Mutations in a nanobody designed against GrpB

The target is the glutamate-rich protein GrpB from Bacillales: MRRVEVKPYDEQWTLKFEDESNKLHDIFGPEIIEIHHIGSTSVNGLKAKPIIDIMPVVRDTNRIDEFNAAMILIGYELKGENGIIGRRYFQKGENNRNHHVHFYELGNPDIERHLAFRDYLRAHQDVVKKYGDLKEELSQLFPYDIASYIKGKEQLVLEIERKAVTWYKSFKNVD

The starting nanobody, numbered sequentially along its chain, is: QVQLQESGGGLVQPGGSLRLSCAASGTTLSGHVTGWYRQAPGKERELVASILSESNIQYAESVEGRFTISRDNVKNTLYLQMNSLKPEDTAMYYCRDFMNQSWGQGTQVTVSS

Folding the sequences together gives this model.
Amino acid sequence: MRRVEVKPYDEQWTLKFEDESNKLHDIFGPEIIEIHHIGSTSVNGLKAKPIIDIMPVVRDTNRIDEFNAAMILIGYELKGENGIIGRRYFQKGENNRNHHVHFYELGNPDIERHLAFRDYLRAHQDVVKKYGDLKEELSQLFPYDIASYIKGKEQLVLEIERKAVTWYKSFKNVD
Amino acid sequence: QVQLQESGGGLVQPGGSLRLSCAASGTTLSGHVTGWYRQAPGKERELVASILSESNIQYAESVEGRFTISRDNVKNTLYLQMNSLKPEDTAMYYCRDFMNQSWGQGTQVTVSS
Repeated sequence: MRRVEVKPYDEQWTLKFEDESNKLHDIFGPEIIEIHHIGSTSVNGLKAKPIIDIMPVVRDTNRIDEFNAAMILIGYELKGENGIIGRRYFQKGENNRNHHVHFYELGNPDIERHLAFRDYLRAHQDVVKKYGDLKEELSQLFPYDIASYIKGKEQLVLEIERKAVTWYKSFKNVD
Repeated sequence: QVQLQESGGGLVQPGGSLRLSCAASGTTLSGHVTGWYRQAPGKERELVASILSESNIQYAESVEGRFTISRDNVKNTLYLQMNSLKPEDTAMYYCRDFMNQSWGQGTQVTVSS
């Protein structure tokens, strides 16, 4: 049974993202328009499970399936949409290399949702501290119960997401 | 300005019962992980019980079967029903809202013969 481990922010998370990003660029080439580090490990100072969430934005998600053999070769499991229509999801957890890759097609509203969440947290250190401390405490309360850990932080995550999307849209309306 | 206010502590004989209440203001407890901690003299503060939902409740081994945690989301109040009290249950009891990282002021429970 896997332990829920919440760790202090680690500057190596950015380096792990960059390293994996280079591999994805090598595999997908011109299919990738941009690659973003997303999720909790992309936010300086945020305590998190050490999972590197990567979001490549592509021209056509259906073409991503043509690269499945290359992804398998570098250790990924193929998850298809995995509950989100229009996504291609890959995960790698071998040897504590916990990488999750979320491919979205340009224009997919989930891109904005992920970027808004990240950028809001990057701009609001008081929220980062509150969220990080909650995750740490929940990991101690539910050390072997990932479902309860996730459920315990859910209302704060939804509150942050709502504020983040509203905040992010305020910049887009200034143009 | 989250505030948690405990009440219901007091002096009771071994085998007796008490019901602790924790009224919240400035926040809504529904959906939060909330719980009761206690601190006996000279000891570390320890978790007694926690509740996420009616189907997700935890108890310390020392109180399981004797204590019941519950939450009334309409009244925004957390409860701890303490039955079959023992001298070792003597402590200051604190309410915790994990979401807001908030503590109450504490209510004293004393079990003595």

All structures and binding changes described here are predictions of a computational model rather than experimental observations.

Step 1. Met99→Phe, in the nanobody's CDR3, scores far below the starting design. Methionine packs against the target's Gln155 and Leu156, whereas the phenylalanine variant has no reliable bound pose. A rigid ring may not fit where a flexible chain does.

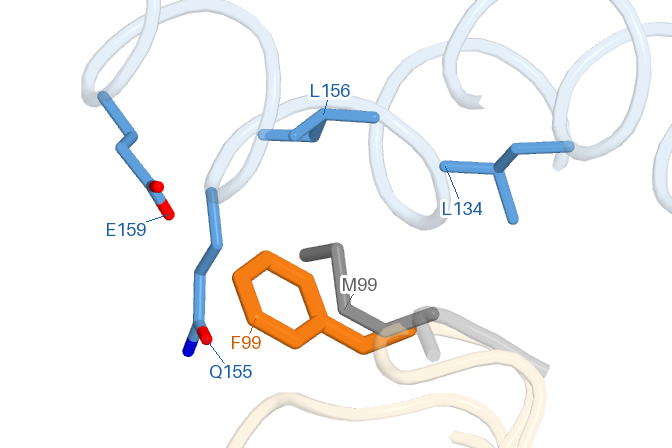
Met99→Phe near Leu134, Gln155, Leu156 and Glu159, with the old side chain in gray, the new one in orange and target residues in blue. Dashes in these pictures mark polar contacts in a single prediction; the discussion ignores those that don't recur across predictions.

Step 2. Leu52→Arg, in CDR2, is computed to be strongly unfavorable. Leucine rests against the target's Lys151, and with arginine the model cannot place the nanobody confidently. Bringing a long, positive side chain up to a lysine is a plausible cause.

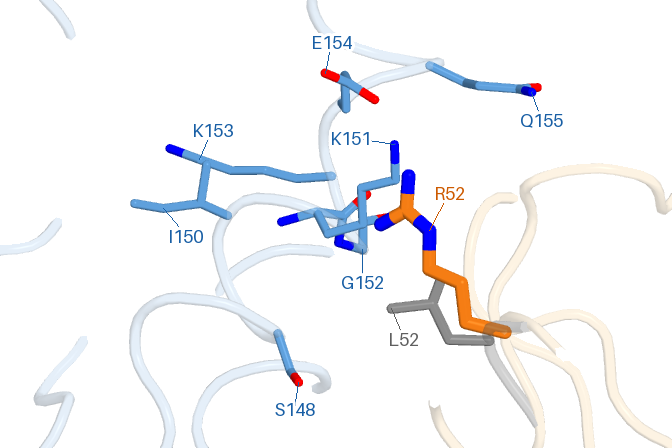
Leu52→Arg, laid onto the earlier design's pose, near target residues including Ser148, Lys151 and Gly152.

Step 3. Ser30→Asp and Gly31→Ser, both in CDR1, are together predicted to be about neutral. Position 30 gives up its backbone hydrogen bond to the target's Gln155, while Ser31 packs against that glutamine, which glycine only grazed. The loss and gain may cancel, and the starting design is retained.

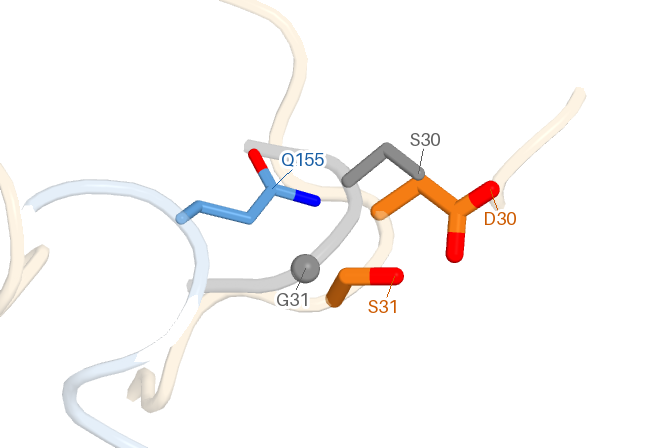
Ser30→Asp and Gly31→Ser beside the target's Gln155.

Step 4. With Val33→Tyr in CDR1 and Leu52→Lys in CDR2, computed binding goes down sharply. The original residues pack on the target's Leu138 and Lys151, respectively, but the variant has no dependable pose. Tyrosine may be too large, and lysine brings the same charge as the arginine of step 2. Either mutation could be responsible.

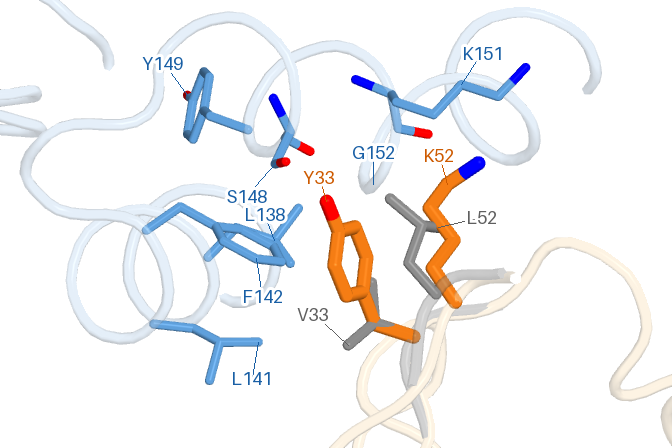
Val33→Tyr and Leu52→Lys, laid onto the earlier design's pose, near target residues including Leu138, Phe142 and Lys151.

Step 5. Phe98→Ala, in CDR3, is favored by the calculation and gives the best design so far. Phenylalanine packs on the target's Glu137 and Leu141, while alanine only brushes Leu134 and Glu137. The nanobody's framework residue Leu47 now packs on Leu141. Removing the ring may relieve crowding and let the surrounding surfaces settle together.

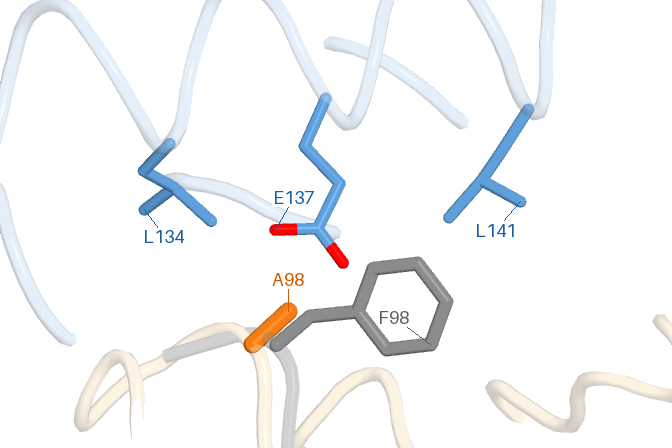
Phe98→Ala near the target's Leu134, Glu137 and Leu141.

Step 6. Gln58→Trp in CDR2, combined with Arg96→His in CDR3, scores far below the best design so far. Glutamine hydrogen-bonds to the backbone of the target's Leu141 and packs on Phe142, and arginine forms a salt bridge with Glu137. The variant cannot be positioned with confidence. A shorter, mostly neutral histidine is unlikely to keep the salt bridge, and tryptophan adds considerable bulk, but their effects are not separated.

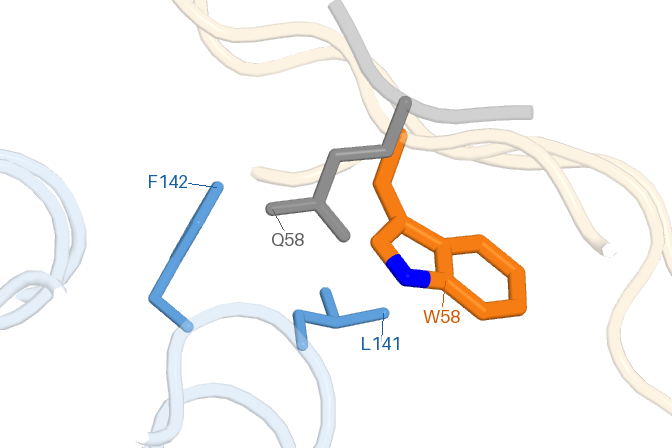
Gln58→Trp beside the target's Leu141 and Phe142.

Step 7. Gly31→Val is predicted to be deleterious. Valine packs on the target's Gln155 more fully than glycine does, but the nanobody's Ser30 loses its backbone hydrogen bond to that residue. Step 3 loses the same bond without a net penalty, so a further cost may come from fitting a branched side chain into this part of the loop.

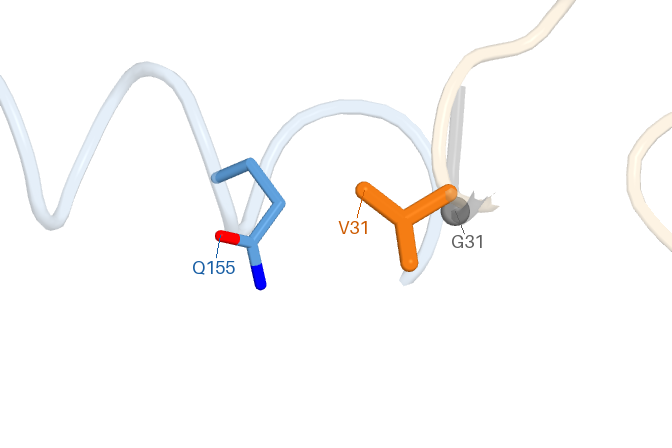
Gly31→Val beside the target's Gln155.

Step 8. Pairing Ser30→Gly with Gly31→Val lowers computed binding relative to the best design so far. Val31 again packs on the target's Gln155, Gly30 makes no lasting contact, and the nanobody's Asn56 loses its packing on Phe142. Any flexibility added by glycine appears insufficient to make up for the valine.

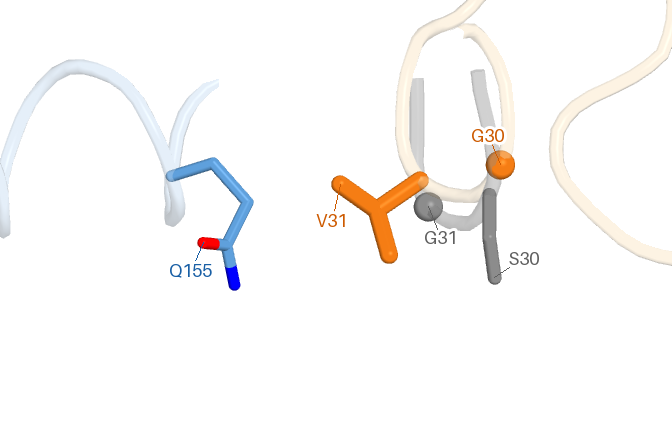
Ser30→Gly and Gly31→Val near the target's Gln155.

Step 9. Ser30→Glu with Ala98→Asp is strongly disfavored by the calculation. Ser30 hydrogen-bonds to the target's Gln155 and Ala98 lies lightly against Leu134 and Glu137, but no convincing pose emerges for the variant. An acid at position 30 is tolerated in step 3, so Asp98, which would bring negative charge close to Glu137, is the likelier cause. The pair does not establish this.

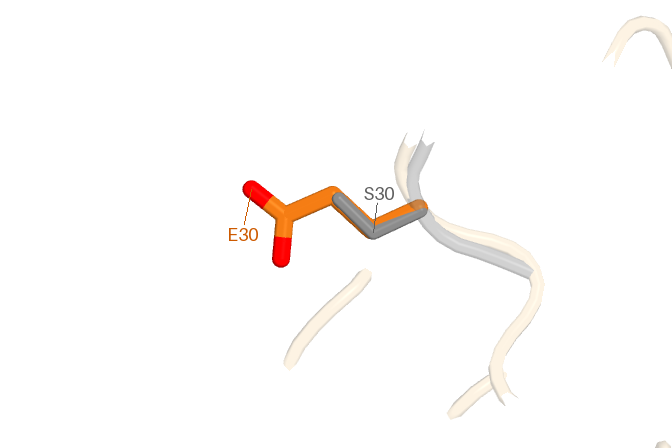
Ser30→Glu, laid onto the earlier design's pose, with no target residue near enough to be drawn.

Step 10. Ala98→Lys scores far below the best design so far. Although the target's Glu137 offers an opposite charge, the modelled complex becomes uncertain. The site also borders the target's Leu134 and Leu141, and may be too greasy or confined for a charged group.

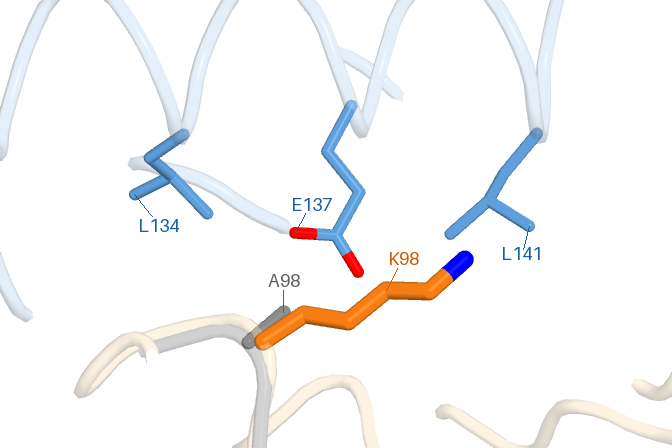
Ala98→Lys, laid onto the earlier design's pose, near the target's Leu134, Glu137 and Leu141.

Step 11. Met99→Ile is computed to be favorable and is carried forward alongside Ala98. Methionine's packing on the target's Gln155 and Leu156 gives way to light contact with these residues and with Lys130, Leu134, Gly152 and Lys153. The nanobody's Asn56 also stops packing on Phe142. These contacts do not explain the gain.

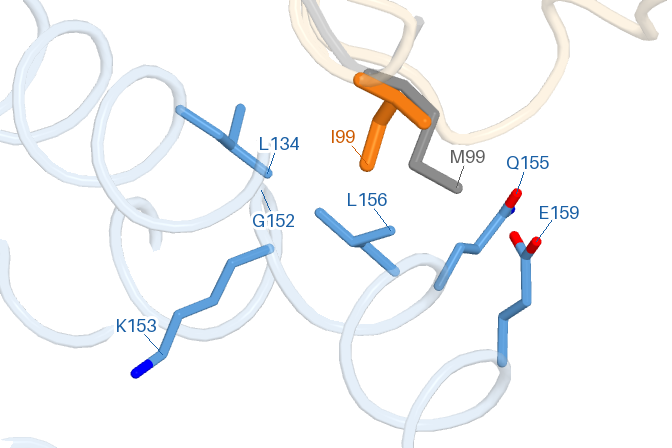
Met99→Ile among target residues including Leu134, Gly152, Gln155 and Leu156.

Step 12. Computed binding goes down with Gly31→Phe and the CDR3 mutation Asn100→Asp. Phe31 packs on the target's Gln155, but the nanobody's Ser30 and His32 both lose their hydrogen bonds to it. Position 100 only skims the target's Lys130 before and after, while the nanobody's Gln101 moves from Asp133 to pack on Lys130 and hydrogen-bond to its backbone. The pattern resembles step 7 and suggests that bulk at position 31 disturbs CDR1, though Asp100 may contribute.

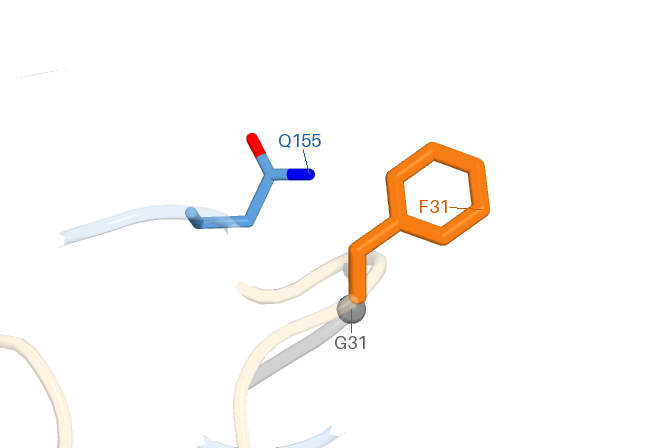
Gly31→Phe beside the target's Gln155.

Step 13. Ala98→Asn is predicted to be strongly deleterious. Asparagine makes a hydrogen bond to the target's Glu137 that alanine cannot, but the nanobody's Gln101 loses its own bond to Glu137 and its packing on Asp133, and Val33 leaves Phe142. New contacts from the nanobody's Leu52 to Gly152, Ile99 to Leu134 and Gln101 to the Lys130 backbone do not compensate. A polar group here seems to displace a better arrangement.

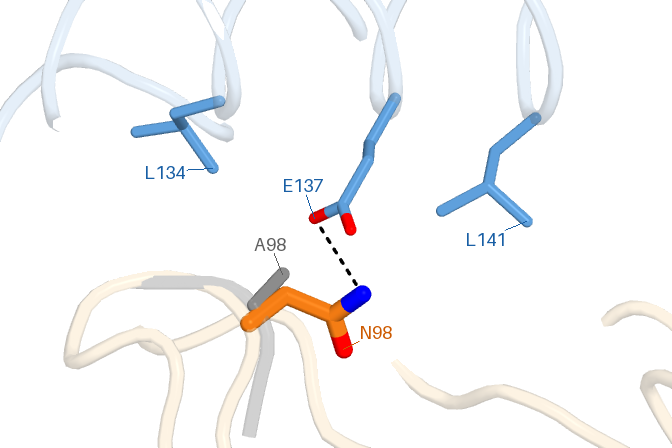
Ala98→Asn near the target's Leu134, Glu137 and Leu141.

Step 14. His32→Leu, in CDR1, causes a large drop in computed binding. Histidine hydrogen-bonds to the target's Gln155, which a leucine side chain cannot do, and the variant lacks a trustworthy pose. That bond, or histidine's role in shaping the loop, probably helps hold CDR1 in place.

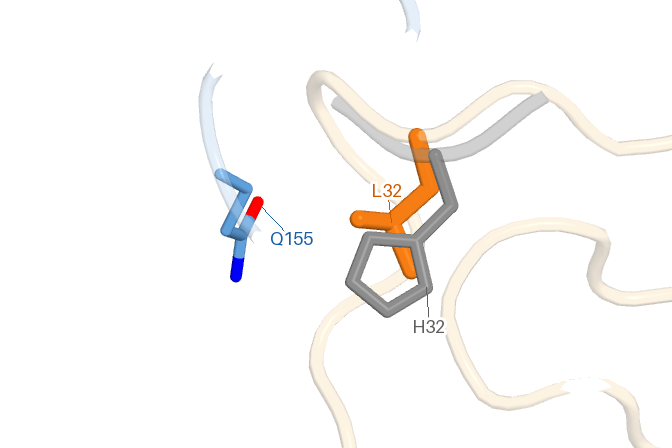
His32→Leu beside the target's Gln155.

Step 15. Asn56→Ser in CDR2, together with Ile99→Lys, scores above the best design so far, and both mutations are kept. Serine preserves asparagine's hydrogen bond to the target's Ser148. Where isoleucine makes only light contacts, lysine packs on Leu156 and forms a salt bridge with Glu159, although the nanobody's Gln58 loses its bond to the Leu141 backbone. Lysine's flexible hydrocarbon stem and charged tip suit a leucine with an acid nearby. This is the likely source of the gain, but neither mutation is tested alone.

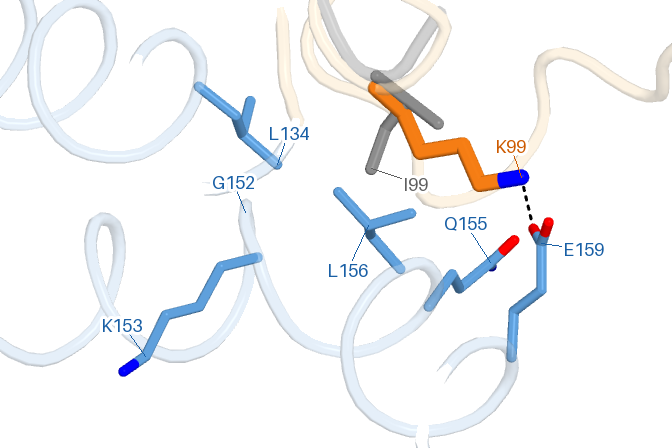
Ile99→Lys among target residues including Gln155, Leu156 and Glu159.

Step 16. Leu52→Phe is disfavored by the calculation. Leucine packs on the target's Ser148 and Lys151, whereas phenylalanine lies on Lys151 and Gly152. The nanobody's Ser56 loses its hydrogen bond to Ser148, while Gln58 regains its bond to the Leu141 backbone. The larger ring appears to shift CDR2 away from Ser148.

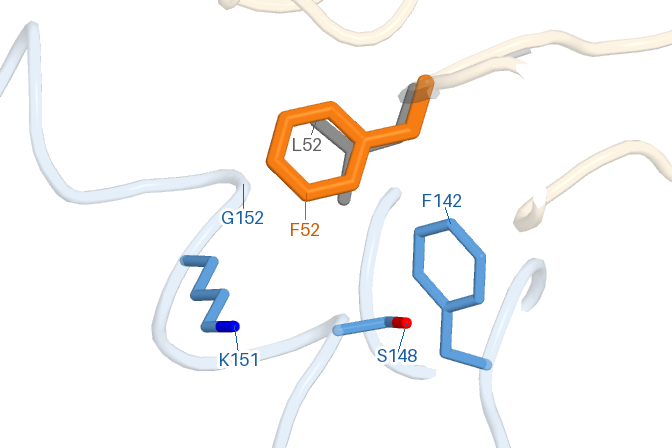
Leu52→Phe near the target's Phe142, Ser148, Lys151 and Gly152.

The best design overall comes from step 15 and differs from the start by Asn56→Ser, Phe98→Ala and Met99→Lys. It scores far above the starting design, and its interface is predicted with confidence.

Its sequence is: QVQLQESGGGLVQPGGSLRLSCAASGTTLSGHVTGWYRQAPGKERELVASILSESSIQYAESVEGRFTISRDNVKNTLYLQMNSLKPEDTAMYYCRDAKNQSWGQGTQVTVSS

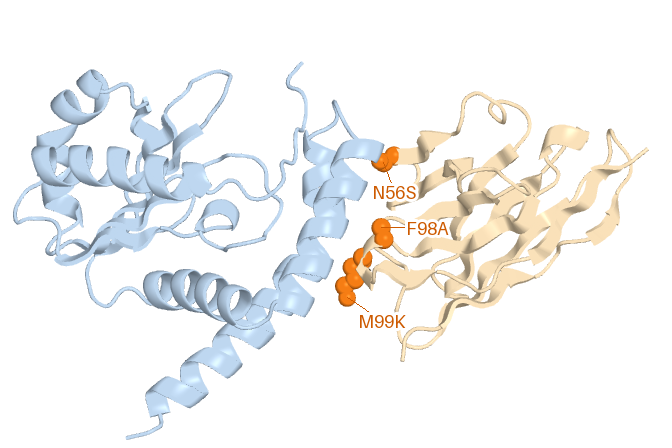
The final complex, with the target in pale blue, the nanobody in pale orange and side chains that differ from the start as orange spheres.

On this largely helical face of GrpB, the predictions favor compact hydrophobic side chains flanked by well-placed polar partners. The nanobody's Val33 and Leu47 cover the target's Leu138, Leu141 and Phe142, and Leu52 fits against Ser148 and Lys151. The target's Glu137 takes a salt bridge from Arg96 and hydrogen bonds from Tyr37 and Gln101, though these residues are never varied individually. The target's Gln155 is held by His32 and the Ser30 backbone, and Ser148 by a small polar residue at position 56. Position 99 does best in the design with lysine, which spans the target's Leu156 and Glu159, while position 98 does best with a small nonpolar residue.

The calculations argue against polar or charged residues at nanobody position 98, phenylalanine at 99, positive charge or an aromatic ring at 52, bulky hydrophobic residues at 31 and leucine in place of His32. An added contact tends to be disfavored when it costs neighboring residues their hydrogen bonds.